The target was an OsmC-like protein from Enterococcus.

Target sequence: MDEMITQHVDLDLDDHGMIATSKKGIKLHYGKGHDEFSPVELLVTSIAGCSFGVLRIILENRKITYDDIHVDIDYDMVDEKPQRVVAVRIHFYVKNPSADIDVMGRVLNQTIKSCPVIQSVKGSIEVNEQLTITA

Starting binder sequence: QLTVSTSAENADEVAKKYDNASEPIIAGEDAIAFWEKMSDFFGGISPKAFEAFLEDWVEDGDPNAEIYLKYFREHQ

Here is the predicted structure of the unmutated complex.
């Protein structure tokens, strides 16, 4: 077992729902009725957001340019107790990348392996990714 | 082919598809900037954890990762 580092986040309730406050003081409001993100939506968005951020960092570091990236996220819930997310499918659409499909495939594969959020849910949530080059 | 796929469970096997992908060779000193960007995004990555990322990519046959790992070990 390697070293563990303890981190902290506060969670409070206010007029807008739940408010999470990071150690840096950054605030996130969610969970007040159907007009805000649910905890499940935050979970699946954090999984995909981790991957999207890593993808962008790797592309920038390799000097690969592109016009745009759009991301579709689908997820599956089981309807049994306890109810839970069991699968997430992330699909990146990359417009006019400067690298070919084989390079983009390596980058996608490196992305999924390098995301700590995905690694944290591995074994409980099946995570699959696709990347399509568009014009 | 315009679409590629992978999964968290099968990424090590999928890596073999790209053993021969042709990429420009990057400068080793970019390893520090790469570490800084990843660390900023995740709220901190130890040098040991970042080396583990690069070692995994080296094992997957990425020649740029070998260049990064050598530089990172020498200059952190």
């Amino acid at each position: 077992m390697d070293e563990m580092i303890t981190q902290h986040v506060d969670l409070d309730l206010d007029d807008h729902g739940m408010i999470a406050t990071s150690k840096k003081g950054i605030k996130l409001h969610y969970g007040k009725g159907h007009d805000e993100f649910s905890p499940v939506e935050l979970l699946v968005t954090s999984i995909a957001g981790c991957s999207f951020g890593v993808l962008r960092i790797i592309l920038e570091n390799r000097k690969i340019t592109y016009d745009d990236i759009h991301v579709d996220i689908d997820y599956d819930m089981v309807d049994e107790k306890p109810q839970r997310v069991v699968a997430v499918r992330i699909h990146f659409y990359v417009k006019n990348p400067s690298a070919d499909i084989d390079v983009m495939g390596r980058v996608l594969n490196q992305t999924i392996k390098s995301c700590p959020v995905i690694q944290s849910v591995k074994g409980s949530i099946e995570v699959n990714e696709q990347l399509t080059i568009t014009a | 082919q315009l679409t590629v796929s992978t999964s968290a469970e099968n990424a090590d096997e999928v890596a073999k598809k790209y053993d021969n992908a042709s990429e420009p060779i990057i400068a080793g000193e970019d390893a520090i900037a790469f570490w800084e960007k990843m660390s900023d995004f995740f709220g901190g990555i130890s040098p040991k954890a970042f080396e583990a990322f690069l070692e995994d990519w080296v094992e997957d046959g990425d020649p740029n990762a070998e260049i990064y790992l050598k530089y990172f070990r020498e200059h952190q």

All structures and effects on binding described here were predicted by computation, not measured.

In trial 1, F53M ranked higher than the starting design and became the running best. In the binder's third helix, phenylalanine and methionine both lay against target S114, so the contacts did not explain the gain. The more flexible side chain may have fitted the space more easily.

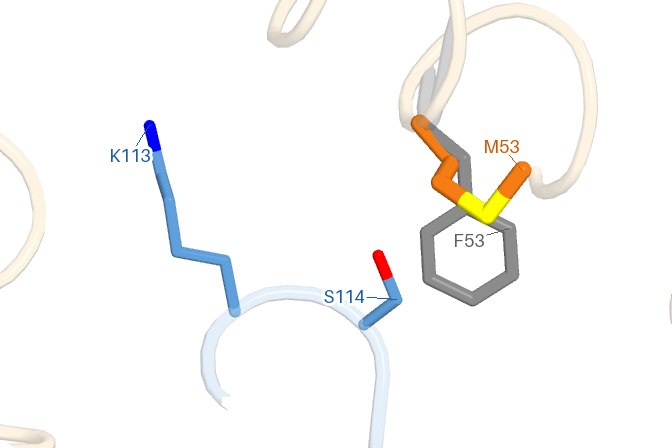
F53M near target K113 and S114, with the old side chain in gray, the new one in orange and target residues in blue. Only one of the repeated predictions is pictured each time, with dashes for its possible hydrogen bonds; only those that persist from model to model count as bonds in the text.

Trial 2, T6V+W57L, gave a large predicted loss. On the binder's strand, valine kept threonine's packing but lacked the hydroxyl that hydrogen-bonded to target N109. In the third helix, leucine still touched target Q110 but lost tryptophan's contact with I58 and hydrogen bond to S114. Either substitution could have been responsible.

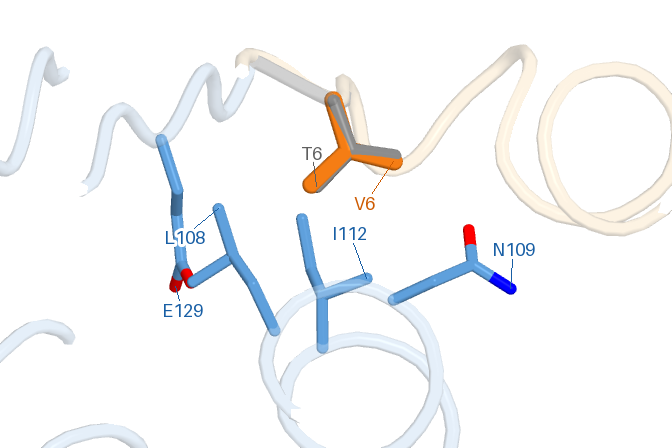
T6V with target L108, N109, I112 and E129.

With V4K+D62A, trial 3 ranked far lower than the running best. Binder V4 had rested against target I101, G105 and L131, while the loop residue D62 had formed salt bridges with target R62 and R106. The variant could not be placed reliably, leaving its contacts unknown. Putting a charge on a nonpolar patch and removing one beside two arginines were both plausible costs.

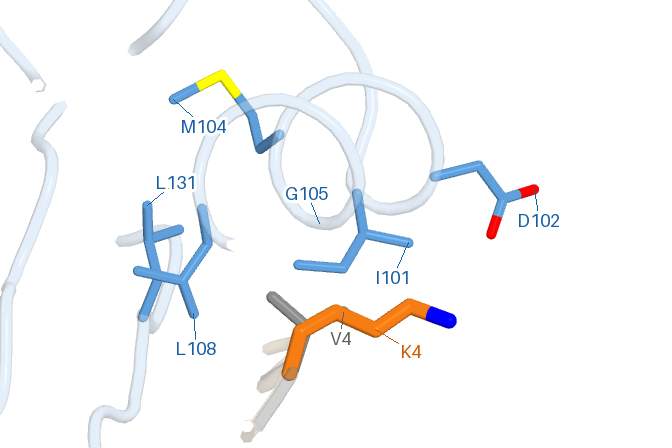
V4K with target I101, D102, M104, G105, L108 and L131.

The L2Y+F41N variant of trial 4 was predicted to bind more weakly. Near the binder's N-terminus, tyrosine kept the backbone hydrogen bond to target I133 and added contact with I101. In the second helix, asparagine still met target G53 and I57 but no longer C50. A small polar side chain may have suited this nonpolar surface poorly, although it was not tested alone.

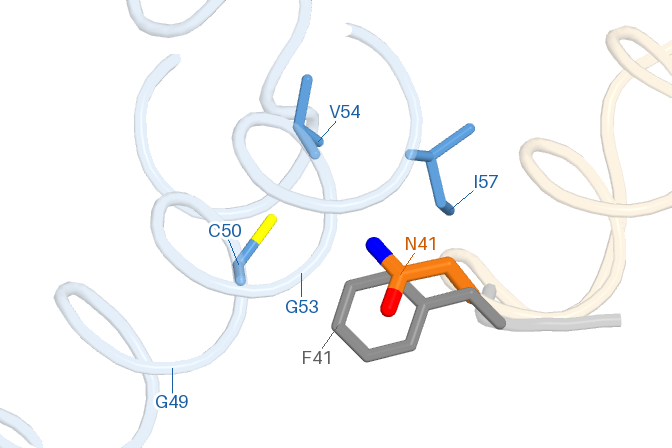
F41N with target G49, C50, G53, V54 and I57.

Trial 5 combined A21L+D30E for a predicted gain, and both were carried forward. In the loop after the binder's first helix, leucine kept alanine's contacts with target D102 and V103, adding packing and a backbone hydrogen bond to R106. In the second helix, glutamate preserved the salt bridge to target K63. Fuller coverage by the loop may have helped, but this trial did not separate the substitutions.

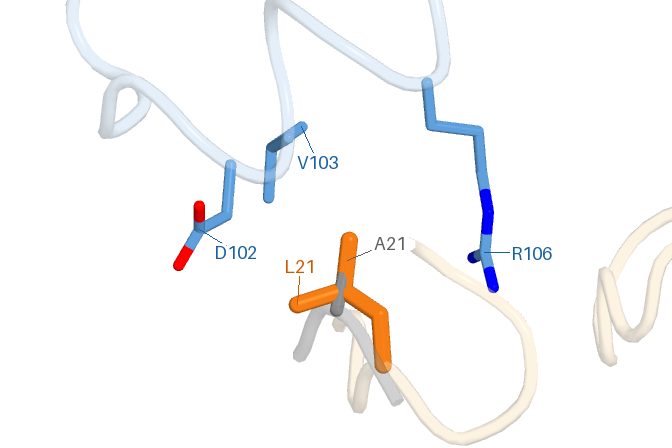
A21L with target D102, V103 and R106.

In trial 6, A8I+L21K was expected to be a much weaker binder. Just past the binder's strand, isoleucine touched more of the target, including I118, but the backbone hydrogen bond to target K122 disappeared. Lysine kept none of leucine's contacts, and nearby binder E23 lost its salt bridge to target R62. Crowding at position 8 or a positive charge near target R106 could have contributed.

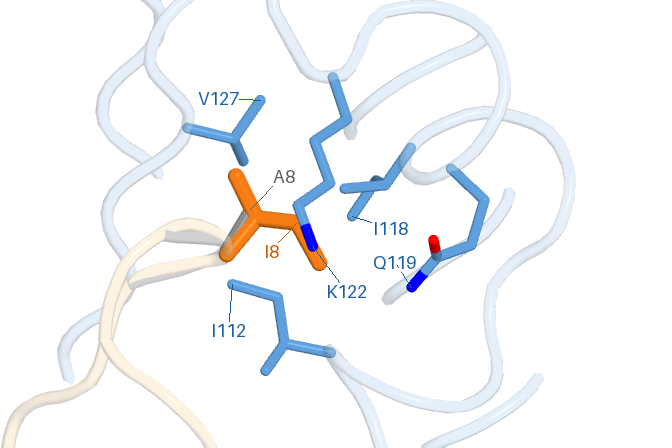
A8I with target I112, I118, Q119, K122 and V127.

E23D+D62L, in trial 7, ranked far lower. Both positions lay in binder loops facing target R62 and R106. The shorter D23 kept both salt bridges but lost its packing, while L62 gave up a salt bridge to target R62 and a hydrogen bond to Q110. Binder W57 also lost packing. As in trial 3, removing an acid beside the arginines was a possible cause.

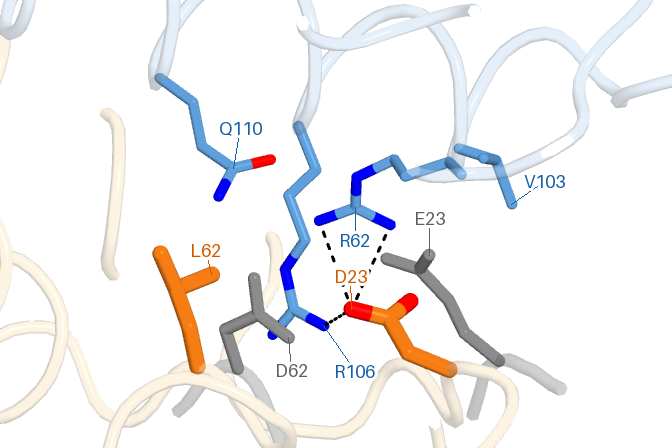
E23D+D62L with target R62, V103, R106 and Q110.

Trial 8, F42L, left the ranking essentially unchanged and was not kept. In the binder's second helix, leucine retained contact with target V54 and P116 but not C50, and binder W57 lost its hydrogen bond to target S114. A smaller hydrophobic residue appeared sufficient here.

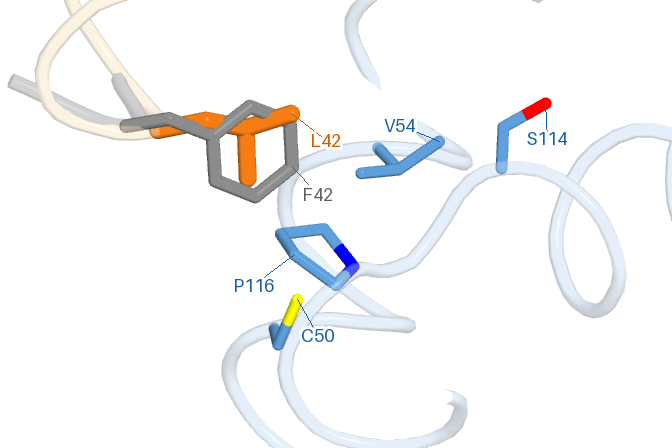
F42L with target C50, V54, S114 and P116.

In trial 9, T6A brought a predicted loss. The binder's strand kept its backbone hydrogen bond to target E129, but alanine reached only target L108, losing the packing against N109 and I112 and the hydrogen bond to N109. Together with trial 2, this suggested that threonine's combination of branched shape and hydroxyl suited the site.

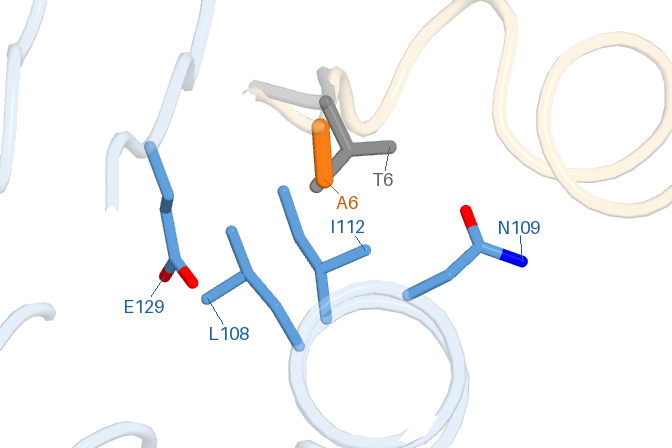
T6A with target L108, N109, I112 and E129.

Trial 10 introduced D56S, which ranked much the same as the running best and was not carried forward. In the binder's third helix, aspartate's salt bridge to target K113 gave way to a hydrogen bond from serine to the same lysine. A neutral polar side chain apparently served about as well as the acid.

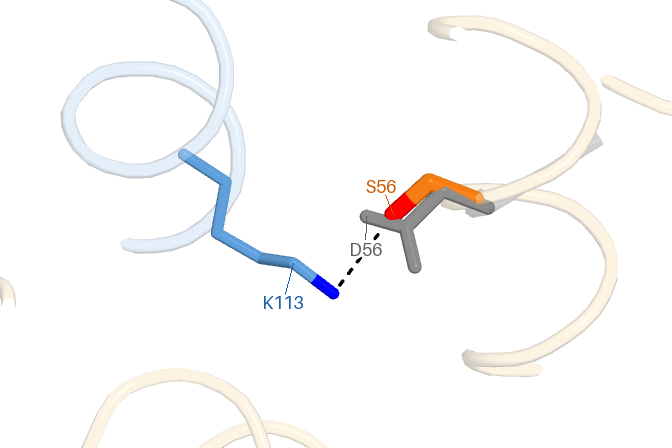
D56S with target K113.

In trial 11, A8G was predicted to bind far more weakly. Glycine preserved the backbone pairing with target V127 but lost the contact with I112 and the backbone hydrogen bond to K122. Binder V4, T6 and Y18 also lost some packing. Alanine's methyl group probably helped seat the end of the strand, where glycine allowed more movement.

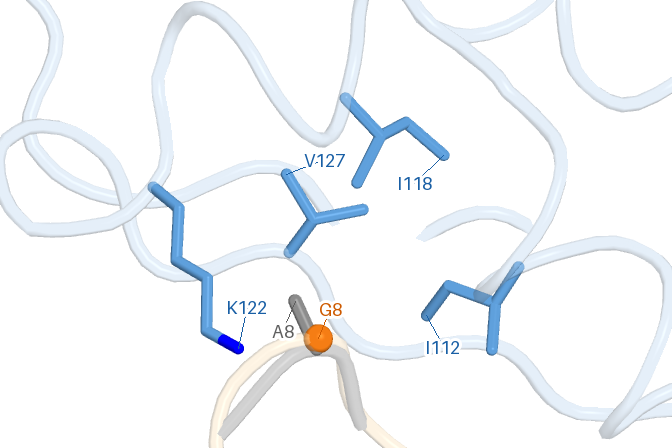
A8G with target I112, I118, K122 and V127.

K37M ranked about level with the running best in trial 12 and was not retained. From the binder's second helix, methionine lay against target I57 and E60 as lysine had, but could not form the salt bridge to E60. That bridge may have contributed little, or a new backbone hydrogen bond from binder E30 to target N61 may have compensated.

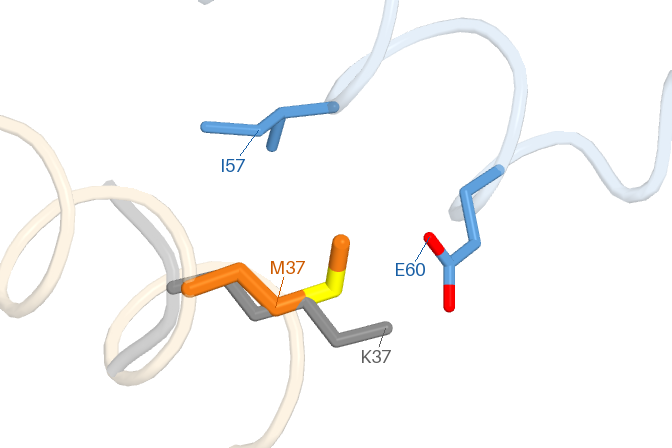
K37M with target I57 and E60.

Trial 13 applied F34M+D56K, with no appreciable predicted change, and the running best stood. In the binder's second helix, methionine kept contact with target N61 but not I57 or I58, although binder M38 now reached target I58. In the third helix, reversing the charge removed a salt bridge to target K113. Binder D12 and D60 also paired with that lysine, perhaps making D56 dispensable.

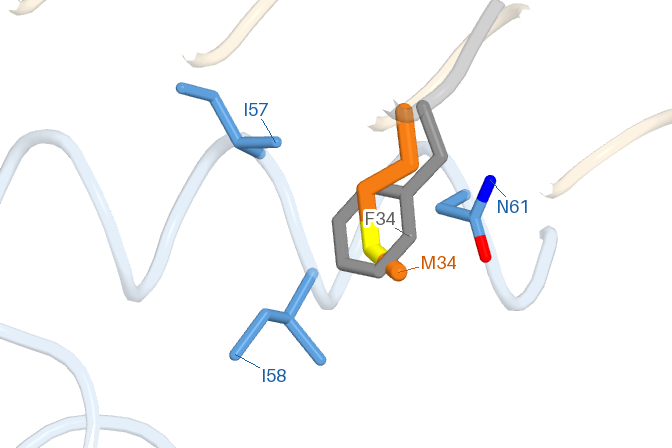
F34M with target I57, I58 and N61.

In trial 14, D19A+Y68Q was expected to be a stronger binder and became the running best. Binder loop position 19 only grazed target R106 with either side chain. In the fourth helix, glutamine kept tyrosine's hydrogen bond to target N61 without its packing. Elsewhere, binder E30 gained packing against target K63, and binder E23 lost it against target R106. These small shifts did not account for the gain or assign it to either substitution.

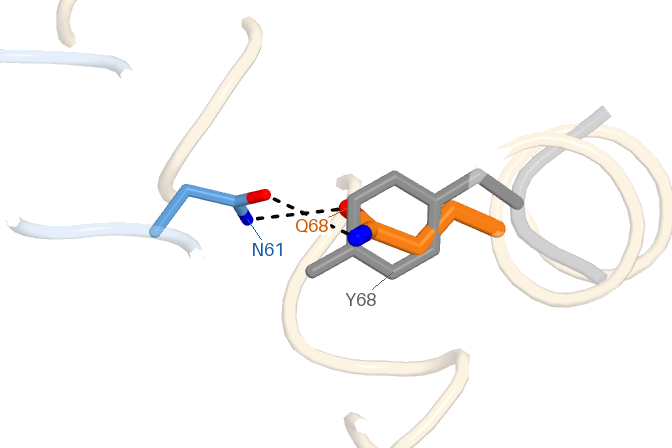
Y68Q with target N61.

S22P made no clear difference to the ranking in trial 15 and was not kept. Serine and proline both merely brushed target V103, and this binder loop apparently tolerated the more rigid residue.

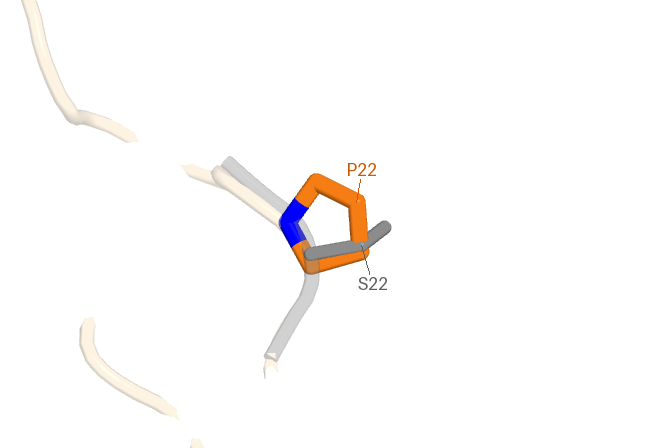
S22P, with no target residue close enough to be drawn.

The F42L+W57N variant of trial 16 was predicted to bind about as tightly as the running best, which it did not replace. Leucine touched only target P116, and asparagine only target Q110, without tryptophan's contact with I58 or hydrogen bond to S114. New contacts from binder I26 and F41 to target K63 and V54, respectively, may have compensated. This tolerance pointed toward T6V as a cause of the loss in trial 2, although the background and the replacement at position 57 differed.

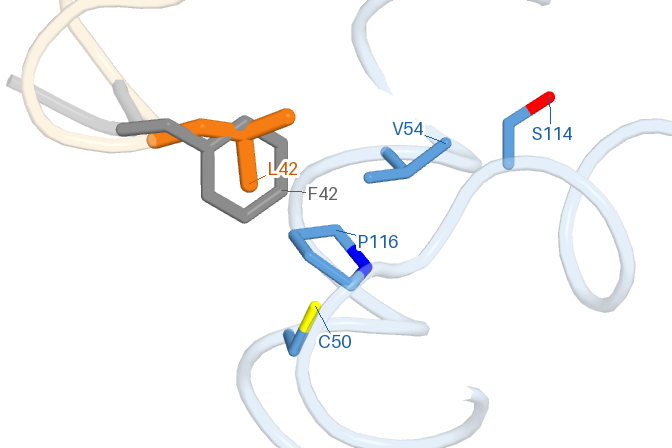
F42L with target C50, V54, S114 and P116.

Trial 17, E23D+F34V, ranked lower. Aspartate kept the salt bridges to target R62 and R106 but lay against R106 instead of V103, and binder L21 lost its backbone hydrogen bond to target R106. Valine fell short of target I57 and I58. Since binder M34 had lost those same contacts without evident cost, the shorter acid may have mattered more, but neither substitution was isolated.

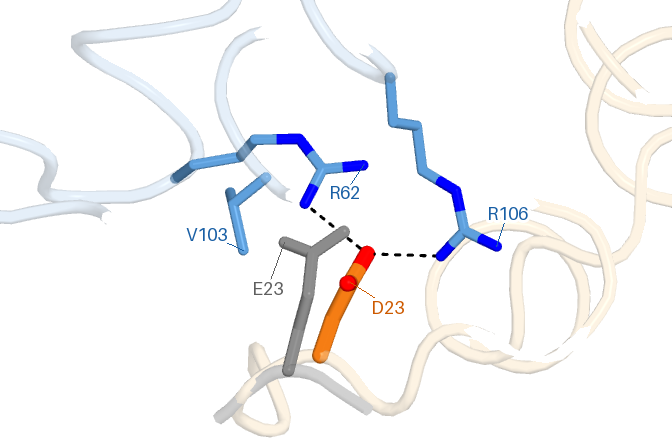
E23D with target R62, V103 and R106.

In trial 18, E30D restored the starting residue and ranked about the same, so E30 stayed. Aspartate maintained the salt bridge to target K63 without packing against it, and binder L21 again lost its backbone hydrogen bond to target R106. Either acid seemed adequate, suggesting that A21L had supplied most of the predicted gain in trial 5.

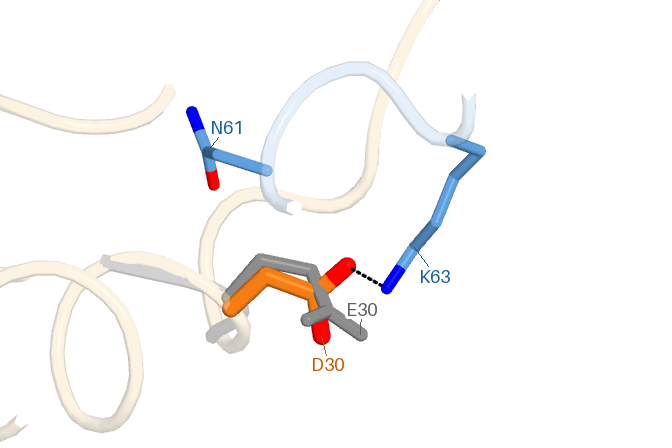
E30D with target N61 and K63.

The best design overall came from trial 14, carried D19A+A21L+D30E+F53M+Y68Q and ranked far higher than the start.

Final binder sequence: QLTVSTSAENADEVAKKYANLSEPIIAGEEAIAFWEKMSDFFGGISPKAFEAMLEDWVEDGDPNAEIQLKYFREHQ

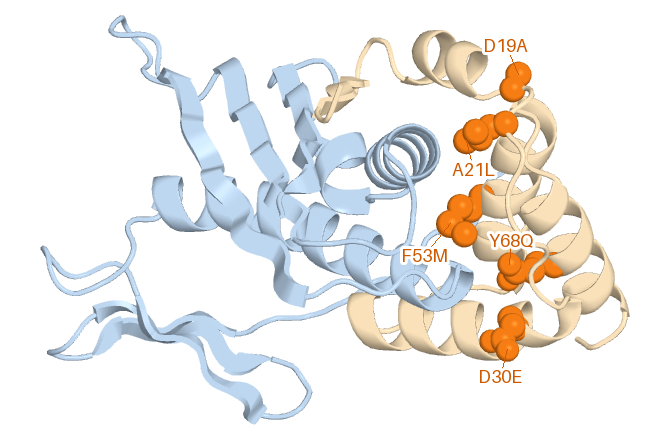
The final complex, with the target in pale blue, the binder in pale orange and side chains that differ from the start as orange spheres.

The predictions favored a binder strand paired with the target strand from V127 to I133. The clearest side-chain preferences were threonine at binder position 6, hydrogen-bonded to target N109, and alanine at 8, against target I112. Methionine was favored at binder position 53 and, by inference, leucine at 21. Evidence from paired substitutions supported valine at binder position 4, glutamate at 23 and aspartate at 62 facing target R62 and R106, phenylalanine at 41 over target C50, G53 and I57, and binder A19 together with Q68. Binder positions 22, 30, 34, 37, 42, 56 and 57 each tolerated a replacement. The predictions argued against trimming binder T6 or A8 and, less directly, against valine at 6, bulk at 8, lysine at 4 or 21, a shorter acid at 23, a small polar residue at 41 and loss of the acid at 62.